# A minibinder against an isochorismatase-like protein

The surface this binder covers lies on an isochorismatase-like domain-containing protein from Streptophytina. Its centre is the exposed face of a helix, where small side chains give way to arginines. A loop borders it on one side, and an acidic helix near the C-terminus on the other.

The target sequence is: MAMASCCGSYKEYDIRKRNPNPKNSVLLVIDMQNYFSSIAKPIIPAITTTIALCRRASIPVIFTRHSHKSPADHAMLGEWWGGDLILDGTTEAELMSEIGRMPTDKVVEKTTYSAFRGTRLEEYLAERGVEEVIVSGVMTNLCCETTAREAFVRGFRVFFSTDATATATAEMHEATLMNMAYGFAYLVDCDRLDTGLFGN

The starting binder, 88 residues long, is: MIEKFIAIAKRVEKLYGGQVEIYVVKDPLEPEGKEVLIYIFVTINNKDRAFPLNIARSDLDGGMSDEQLVKKVSDESDKAVAAYAAMQ

Modelled complex:
């Protein structure tokens, strides 16, 4: 697992530095489900650390869960993935037990890449005065990127994790990080979060 | 009961000379939940990693002695230290 460490090309664009404000930020933990376990397992240490740091800083943690109940909610995903979809009620759809969830943690149920599309996420965040979102989870270039781009255009300040996101290839991961740093988000990792929330 | 467990967590931390810090997650909305979540923070070379552990509330409420709880948490802390060391 040397995706980000092999290339470094996104680092040319990682010039904007900012720390999340605990008073009005949330952490989104996107689709850390058993369906994605082969992709998600390598980032378990980073994402559990990210979650723990956020909880310690009193930043709310919101999980998303992607699943489908019937063909009526497939939209283009059924065509694009050849019917290989995450079905509600299956073990594949369950959140991975390794991520450390509380029973009262908010879980946003979604049927597409964006956590905002067809959900009450924006309303939920607005009711709580949230202005900033920290994006983590899988897949870097699909649900994570789509959610981050949508959060940006909806007016949220976006933080995008480099070490607590993962996808199928290092190339796709790097491409998303370049685009995020260039036009959408402040990049973070476990060390930057730890220092920015608790350091010095 | 959480206060008692915090004392146990501090006993465990002393075994590791500053390498391990234990954070107990407080859930104000479900004080009677079946499990209590903690994070075992391990520091190696001034960098932290956190490992979650759920502990049954029944174990905290008299199902385990203080010494049994110390052993349970220290055993998991040993695993966390080994896991983080292997990432180096």
């Amino acid at each position: 697992m040397a995706m980000a460490s092999c290339c470094g090309s996104y680092k040319e664009y990682d010039i904007r530095k900012r720390n999340p404000n605990p008073k009005n930020s949330v952490l989104l933990v996107i689709d850390m489900q058993n369906y994605f376990s082969s992709i998600a397992k390598p980032i378990i240490p980073a994402i559990t650390t990210t979650i723990a740091l956020c909880r310690r800083a009193s930043i709310p943690v919101i999980f998303t869960r992607h699943s489908h109940k019937s063909p009526a909610d497939h939209a283009m995903l059924g065509e694009w993935w050849g019917g290989d979809l995450i079905l509600d009620g299956t073990t594949e759809a369950e959140l991975m037990s390794e991520i450390g969830r509380m029973p009262t943690d908010k879980v946003v149920e979604k049927t597409t890449y964006s956590a905002f599309r067809g959900t009450r996420l924006e309303e939920y965040l607005a009711e709580r005065g949230v202005e900033e979102v920290i994006v983590s989870g899988v897949m870097t270039n699909l649900c994570c990127e789509t959610t981050a781009r949508e959060a940006f255009v909806r007016g949220f300040r976006v933080f995008f994790s480099t070490d607590a996101t993962a996808t199928a290839t290092a190339e796709m991961h790097e491409a998303t990080l370049m685009n995020m740093a260039y036009g959408f988000a402040y990049l973070v990792d476990c060390d930057r979060l730890d220092t920015g929330l608790f350091g010095n | 009961m959480i206060e008692k467990f915090i004392a146990i967590a501090k006993r465990v931390e002393k075994l590791y000379g500053g390498q391990v810090e234990i954070y107990v997650v407080k859930d104000p909305l479900e004080p009677e939940g079946k499990e209590v979540l903690i994070y075992i923070f391990v520091t190696i070379n001034n960098k932290d990693r956190a490992f979650p552990l759920n502990i049954a509330r029944s174990d905290l409420d008299g199902g385990m002695s203080d010494e049994q709880l110390v052993k349970k948490v220290s055993d998991e802390s040993d695993k966390a230290v080994a896991a983080y060391a292997a990432m180096q």

The binder lays three strands across the target's central helix, from Pro45 to Arg56. Its second strand and the preceding loop reach the target loop from Gly100 to Thr104, while its third strand approaches the target's Asp191 and Asp194. All structures and outcomes here are computed, not measured. Each design is made from, and compared with, the best so far, which I call the incumbent.

## The sheet over the central helix

The first design carries L29H and Y39L, and predicted binding moves sharply downward. In the starting binder, Tyr39 on the second strand rests against the target's Ala52 and Arg55, and hydrogen-bonds to Arg55 and the backbone of Gly100. The binder's Leu29, in the loop, touches the target's Thr104. The variant has no reliable placement, so its contacts cannot be read. Leucine lacks both the ring and the hydroxyl of tyrosine, which makes Y39L my suspect, though the edits are not separated.

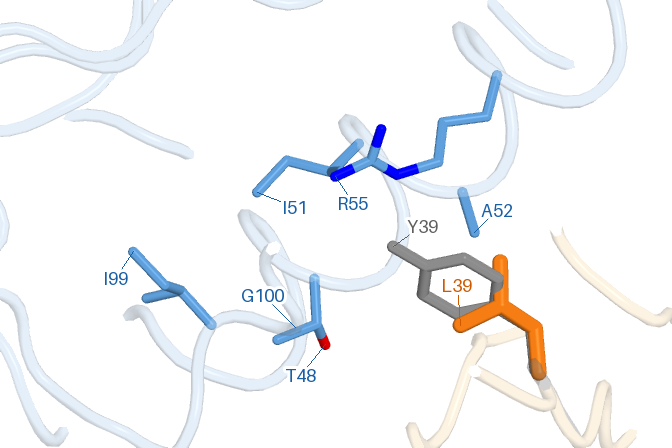
Y39L laid onto the incumbent's pose, with the old side chain gray, the new one orange, and target residues including Ala52, Arg55 and Gly100 blue. These views use one predicted model apiece and draw its polar contacts as dashes; the text counts only contacts that most of the models share.

Against the target, the Y23G and Y39D form is predicted to perform far worse than the incumbent. The binder's Tyr23, on the first strand, lies against the target's Arg56, and glycine leaves no side chain to do that. One might hope for aspartate at 39 to pair with the target's Arg55, but no convincing complex emerges. It is probably too short to replace the tyrosine and costly to bury, and glycine may also loosen the strand.

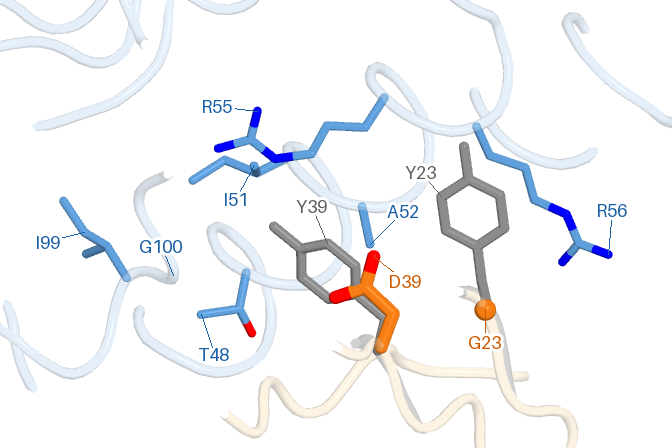
Y23G and Y39D laid onto the incumbent's pose, near the target's Ala52, Arg55, Arg56 and Gly100.

Two edits are made to the binder, F41Y and P52A, and the computed outcome is a steep decline. In the incumbent, Phe41 on the second strand covers the target's Ala52 and Leu53, and Pro52 on the third meets the target's Thr48 and Gly100. The variant cannot be placed with confidence. A hydroxyl pushed into a nonpolar patch could explain that, as could losing the proline ring; this pair alone cannot say which.

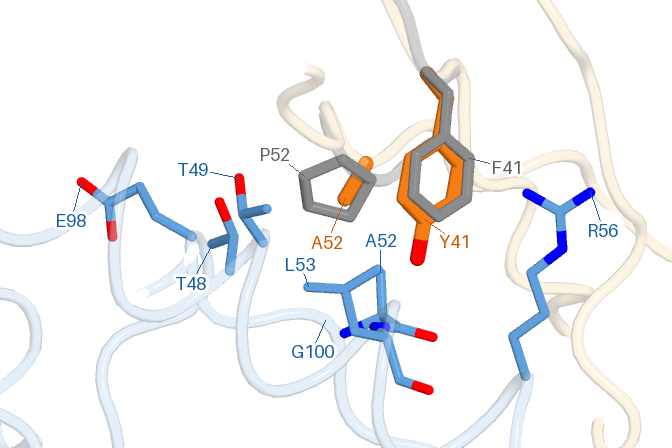
F41Y and P52A laid onto the incumbent's pose, beside the target's Thr48, Ala52, Leu53 and Gly100.

The predicted affinity conferred by Y23M far exceeds that of the incumbent. Where the tyrosine leans only on the target's Arg56, methionine keeps that contact and also reaches the target's Ala52. A flexible, nonpolar chain presumably follows this shallow helix surface better than a rigid ring. As a lone edit it earns the credit, and the Met23 design becomes the incumbent.

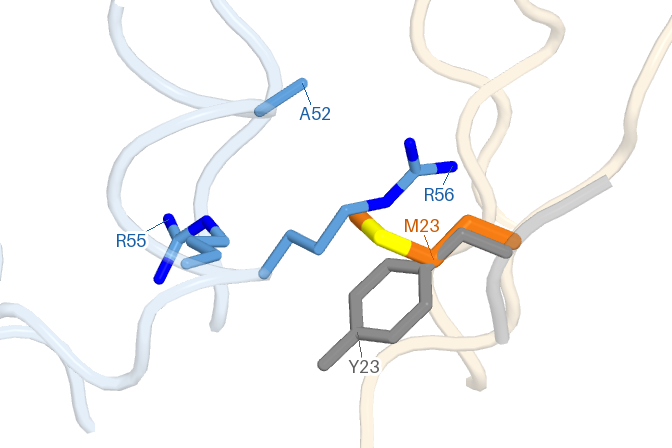
Y23M with the target's Ala52, Arg55 and Arg56.

## The rim of the interface

If D48E with P52A is tested, it should come out about level with the incumbent. The binder's Asp48, on the third strand, sits near the like charge of the target's Asp194. Glutamate remains near it but adds a salt bridge to the target's Arg56. Alanine at 52 only grazes the surface the proline covered. The binder's Tyr39 gains contact with the target's Thr48, while its Ala50 loses a backbone hydrogen bond to that threonine and its Arg49 leaves the target's Cys190.

Gains and losses may cancel, and neither edit is kept. Since P52A is tolerated here, F41Y looks the likelier cause of the earlier collapse.

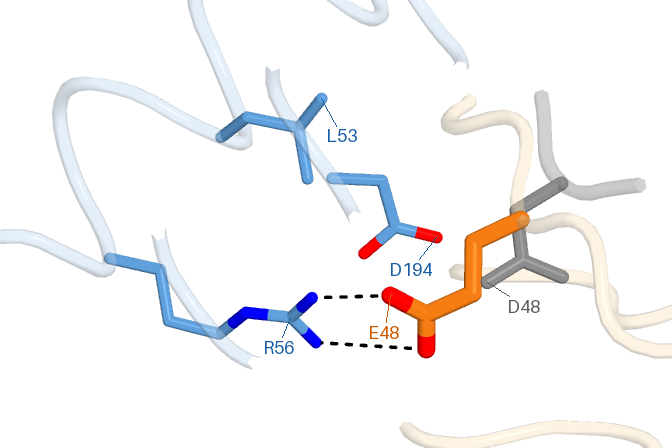
D48E with the target's Leu53, Arg56 and Asp194.

For L37E with A82E, the direction of predicted binding is steeply downward. The incumbent's Leu37, on the second strand, nestles against the target's Gly100, Arg101 and Met102, whereas its Ala82, in the third helix, makes no lasting contact. There is no trustworthy pose for the variant. I would suspect the cost of stripping water from a carboxylate at 37, although Glu82 could disturb the binder's own fold.

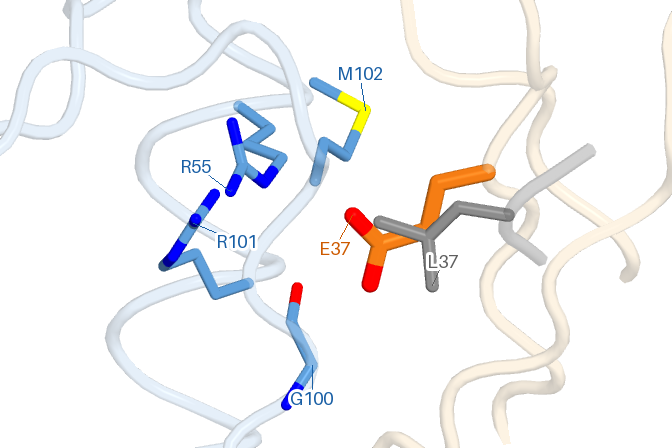
L37E with the target's Arg55, Gly100, Arg101 and Met102.

The M87R form is modelled as performing on a par with the incumbent. The binder's Met87, at the end of its third helix, touches the target's Pro45. Arginine preserves that contact and adds a hydrogen bond to the backbone of the target's Pro42. Such a peripheral bond probably gains little over a bond to water, and methionine stays.

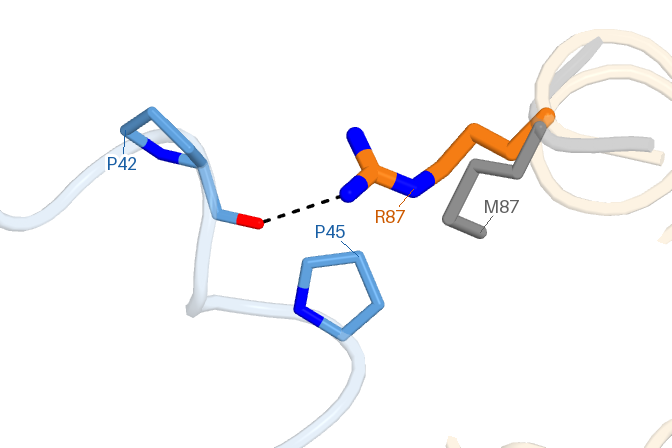
M87R with the target's Pro42 and Pro45.

The binder next receives E21D and E30Y, and the predicted result is a decline. Aspartate at 21, on the first strand, retains the glutamate's salt bridge to the target's Arg56. Tyrosine at 30, in the loop, lies against the target's Thr104 just as its predecessor does. The binder's Arg49 does slip off the target's Cys190, but the contacts do not really explain the drop.

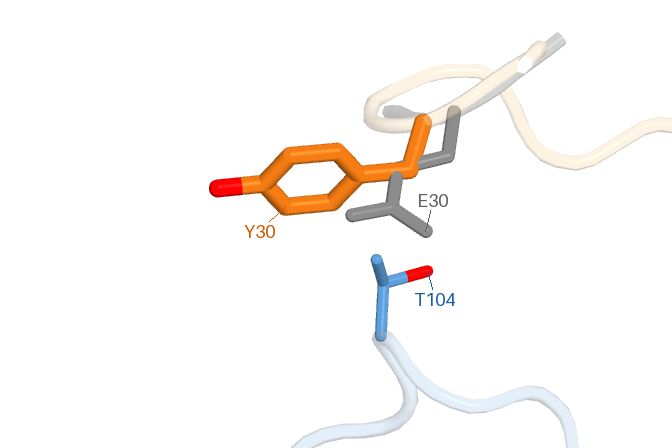
E30Y with the target's Thr104.

## Between the central helix and the target loop

With Y39W and A50Y, the expected affinity trails the incumbent's by a wide margin. The binder's Ala50 holds the third strand close to the helix, making backbone hydrogen bonds to the target's Thr48 and Thr49 and resting on the latter. Tyrosine may not fit there, and tryptophan at 39 is bulkier than tyrosine and lacks its hydroxyl. Without a dependable bound structure, crowding at either site remains an inference.

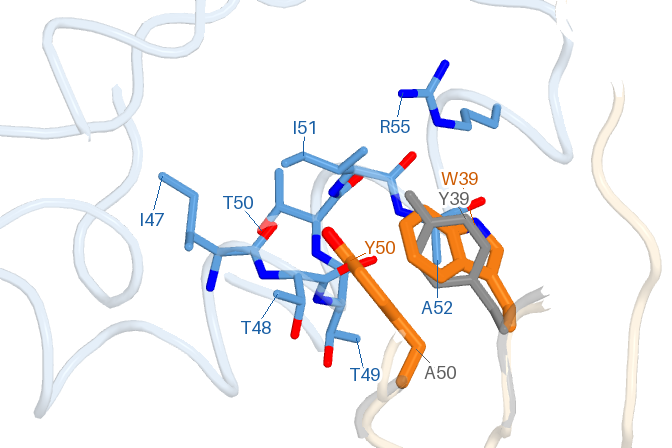
Y39W and A50Y laid onto the incumbent's pose, against the target's Thr48, Thr49, Ala52 and Arg55.

Put to the test, K26W with Y39W is expected to finish far behind the incumbent. The binder's Lys26, in the loop, only brushes the target's Met102, so there is little contact to lose, yet again no pose is convincing. Leucine, aspartate and tryptophan at 39 have now all accompanied this result. Each had a partner edit, but the pattern suggests that tyrosine is particularly suited to bridging the target's helix and loop.

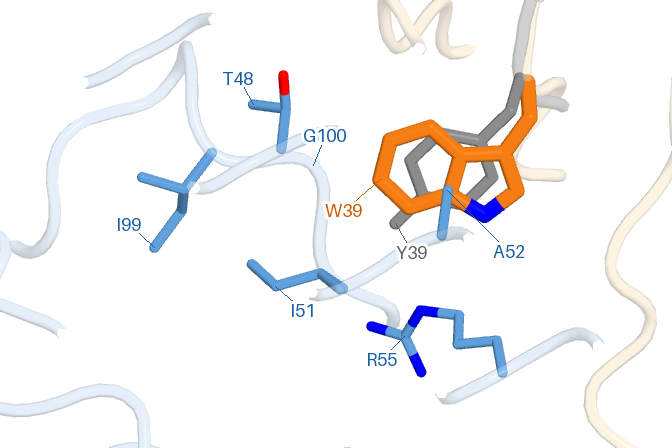
Y39W laid onto the incumbent's pose, among the target's Thr48, Ala52, Arg55 and Gly100.

## The flanks and the binder's scaffold

E30S and M87W together send predicted binding far downward. Serine at 30 keeps only a trace of the glutamate's contact with the target's Thr104, while tryptophan at 87 spreads from the target's Pro45 onto Ala46. Touching more of the target is evidently no guarantee. The indole may sit awkwardly where the flexible methionine and arginine both fit, but these modest changes hardly account for so large a fall.

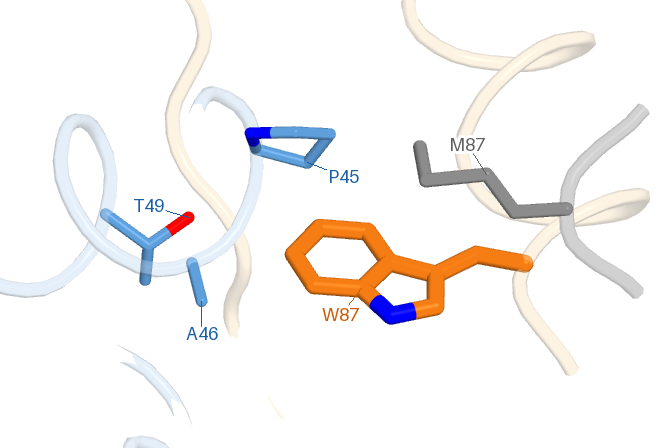
M87W with the target's Pro45, Ala46 and Thr49.

Against the target, the E21K and L37F form is computed to fare much worse than the incumbent. Lysine at 21 reverses the charge and forfeits the salt bridge to the target's Arg56. Phenylalanine at 37 keeps the target's Met102 but trades Gly100 and Arg101 for Pro103. The target's Gly100 also loses its hydrogen bond from the binder's Tyr39 and its contact with the binder's Pro52, and the binder's Phe41 parts from the target's Arg56. The larger ring may be levering the sheet away, though either edit could contribute.

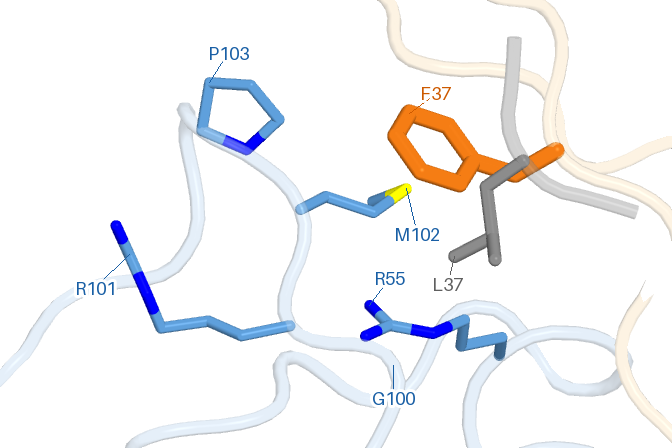
L37F with the target's Arg55 and Gly100 through Pro103.

The edits I6E and D48R are made, and the outcome for predicted binding is an improvement. Arginine at 48 replaces the repulsion from the target's Asp194 with a salt bridge, although it now sits near the like-charged Arg56 of the target. The binder's Phe41 and Arg49 lose their contacts with the target's Arg56 and Cys190, respectively. Position 6, in the binder's first helix, has no steady contact before or after.

Glutamate at 48 paired with Arg56 in a design that gained nothing, so I infer that Asp194 is the more useful partner on the target, without excluding a role for I6E. Both edits pass into the new incumbent.

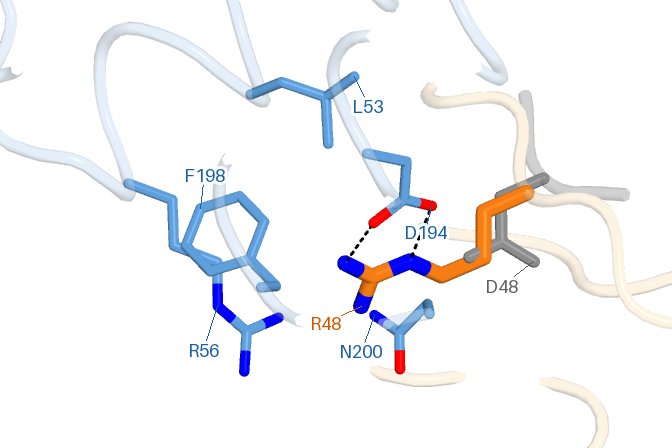
D48R with the target's Leu53, Arg56, Asp194 and Phe198.

The modelled affinity with F5M and G33P exceeds that of the incumbent. Neither binder position, 5 in the first helix or 33 in the loop, holds a contact with the target in either form. The binder's Glu30 even lets go of the target's Thr104, so the contacts offer no explanation. Proline might stiffen the loop, or methionine adjust the binder's internal packing. Both edits are carried forward.

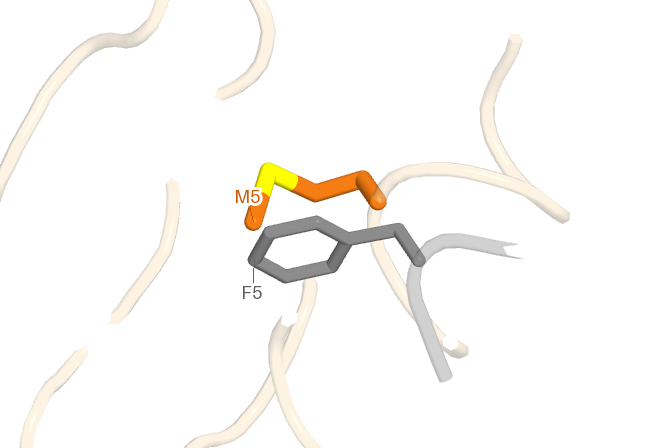
F5M, with no target residue close enough to be drawn.

## The third strand against the helix

If A50V is tested, it should come out far behind the incumbent. Valine keeps the backbone hydrogen bonds to the target's Thr48 and Thr49, and extends its packing from Thr49 to the target's Ala52. However, the binder's Met23 shifts from that alanine to the target's Arg55, the binder's Val25 loses that arginine, and its Tyr39 loses the hydrogen bond to the target's Gly100. The branched side chain seems to act as a wedge, gaining a local contact while displacing others across the sheet. Alanine stays.

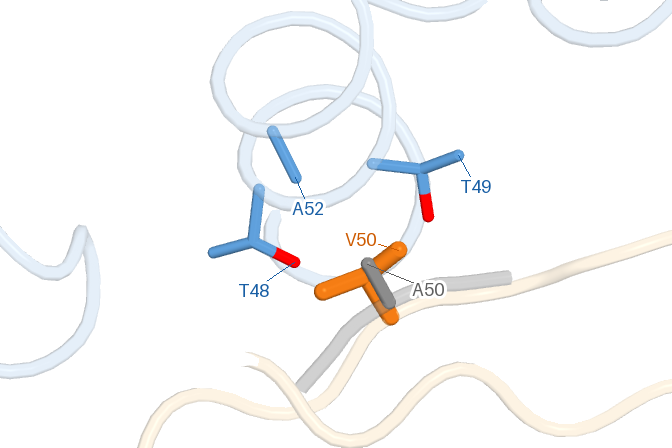
A50V with the target's Thr48, Thr49 and Ala52.

## The interface as a whole

The best design combines F5M, I6E, Y23M, G33P and D48R, and is predicted to bind far better than the start, with a confidently modelled interface.

Its sequence is: MIEKMEAIAKRVEKLYGGQVEIMVVKDPLEPEPKEVLIYIFVTINNKRRAFPLNIARSDLDGGMSDEQLVKKVSDESDKAVAAYAAMQ

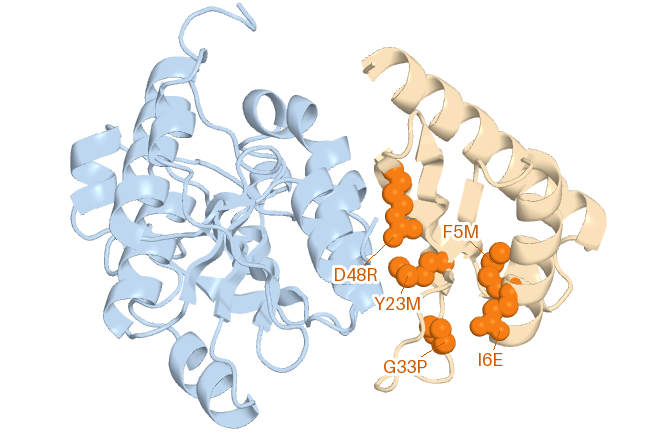
The whole final complex, with the target pale blue, the binder pale orange, and side chains that differ from the start as orange spheres.

The predictions favor a sheet that sits close to the target's central helix. The clearest evidence, from single edits, supports flexible, nonpolar methionine at binder position 23 and small alanine at 50. Paired edits suggest keeping tyrosine at 39 to link the target's Arg55 and Gly100, phenylalanine at 41 over the target's Ala52, and leucine at 37 against the target loop.

Around that core, the favored designs match charges, with the binder's Glu21 facing the target's Arg56, its Arg48 facing Asp194, and its unedited Lys47 and Arg49 facing Asp191. Binder position 87 accepts a long, flexible side chain over the target's Pro45. The predictions argue against extra bulk at 50 and, less directly, against larger rings at 37, 39 or 87, acidic groups in the core, and a positive charge at 21.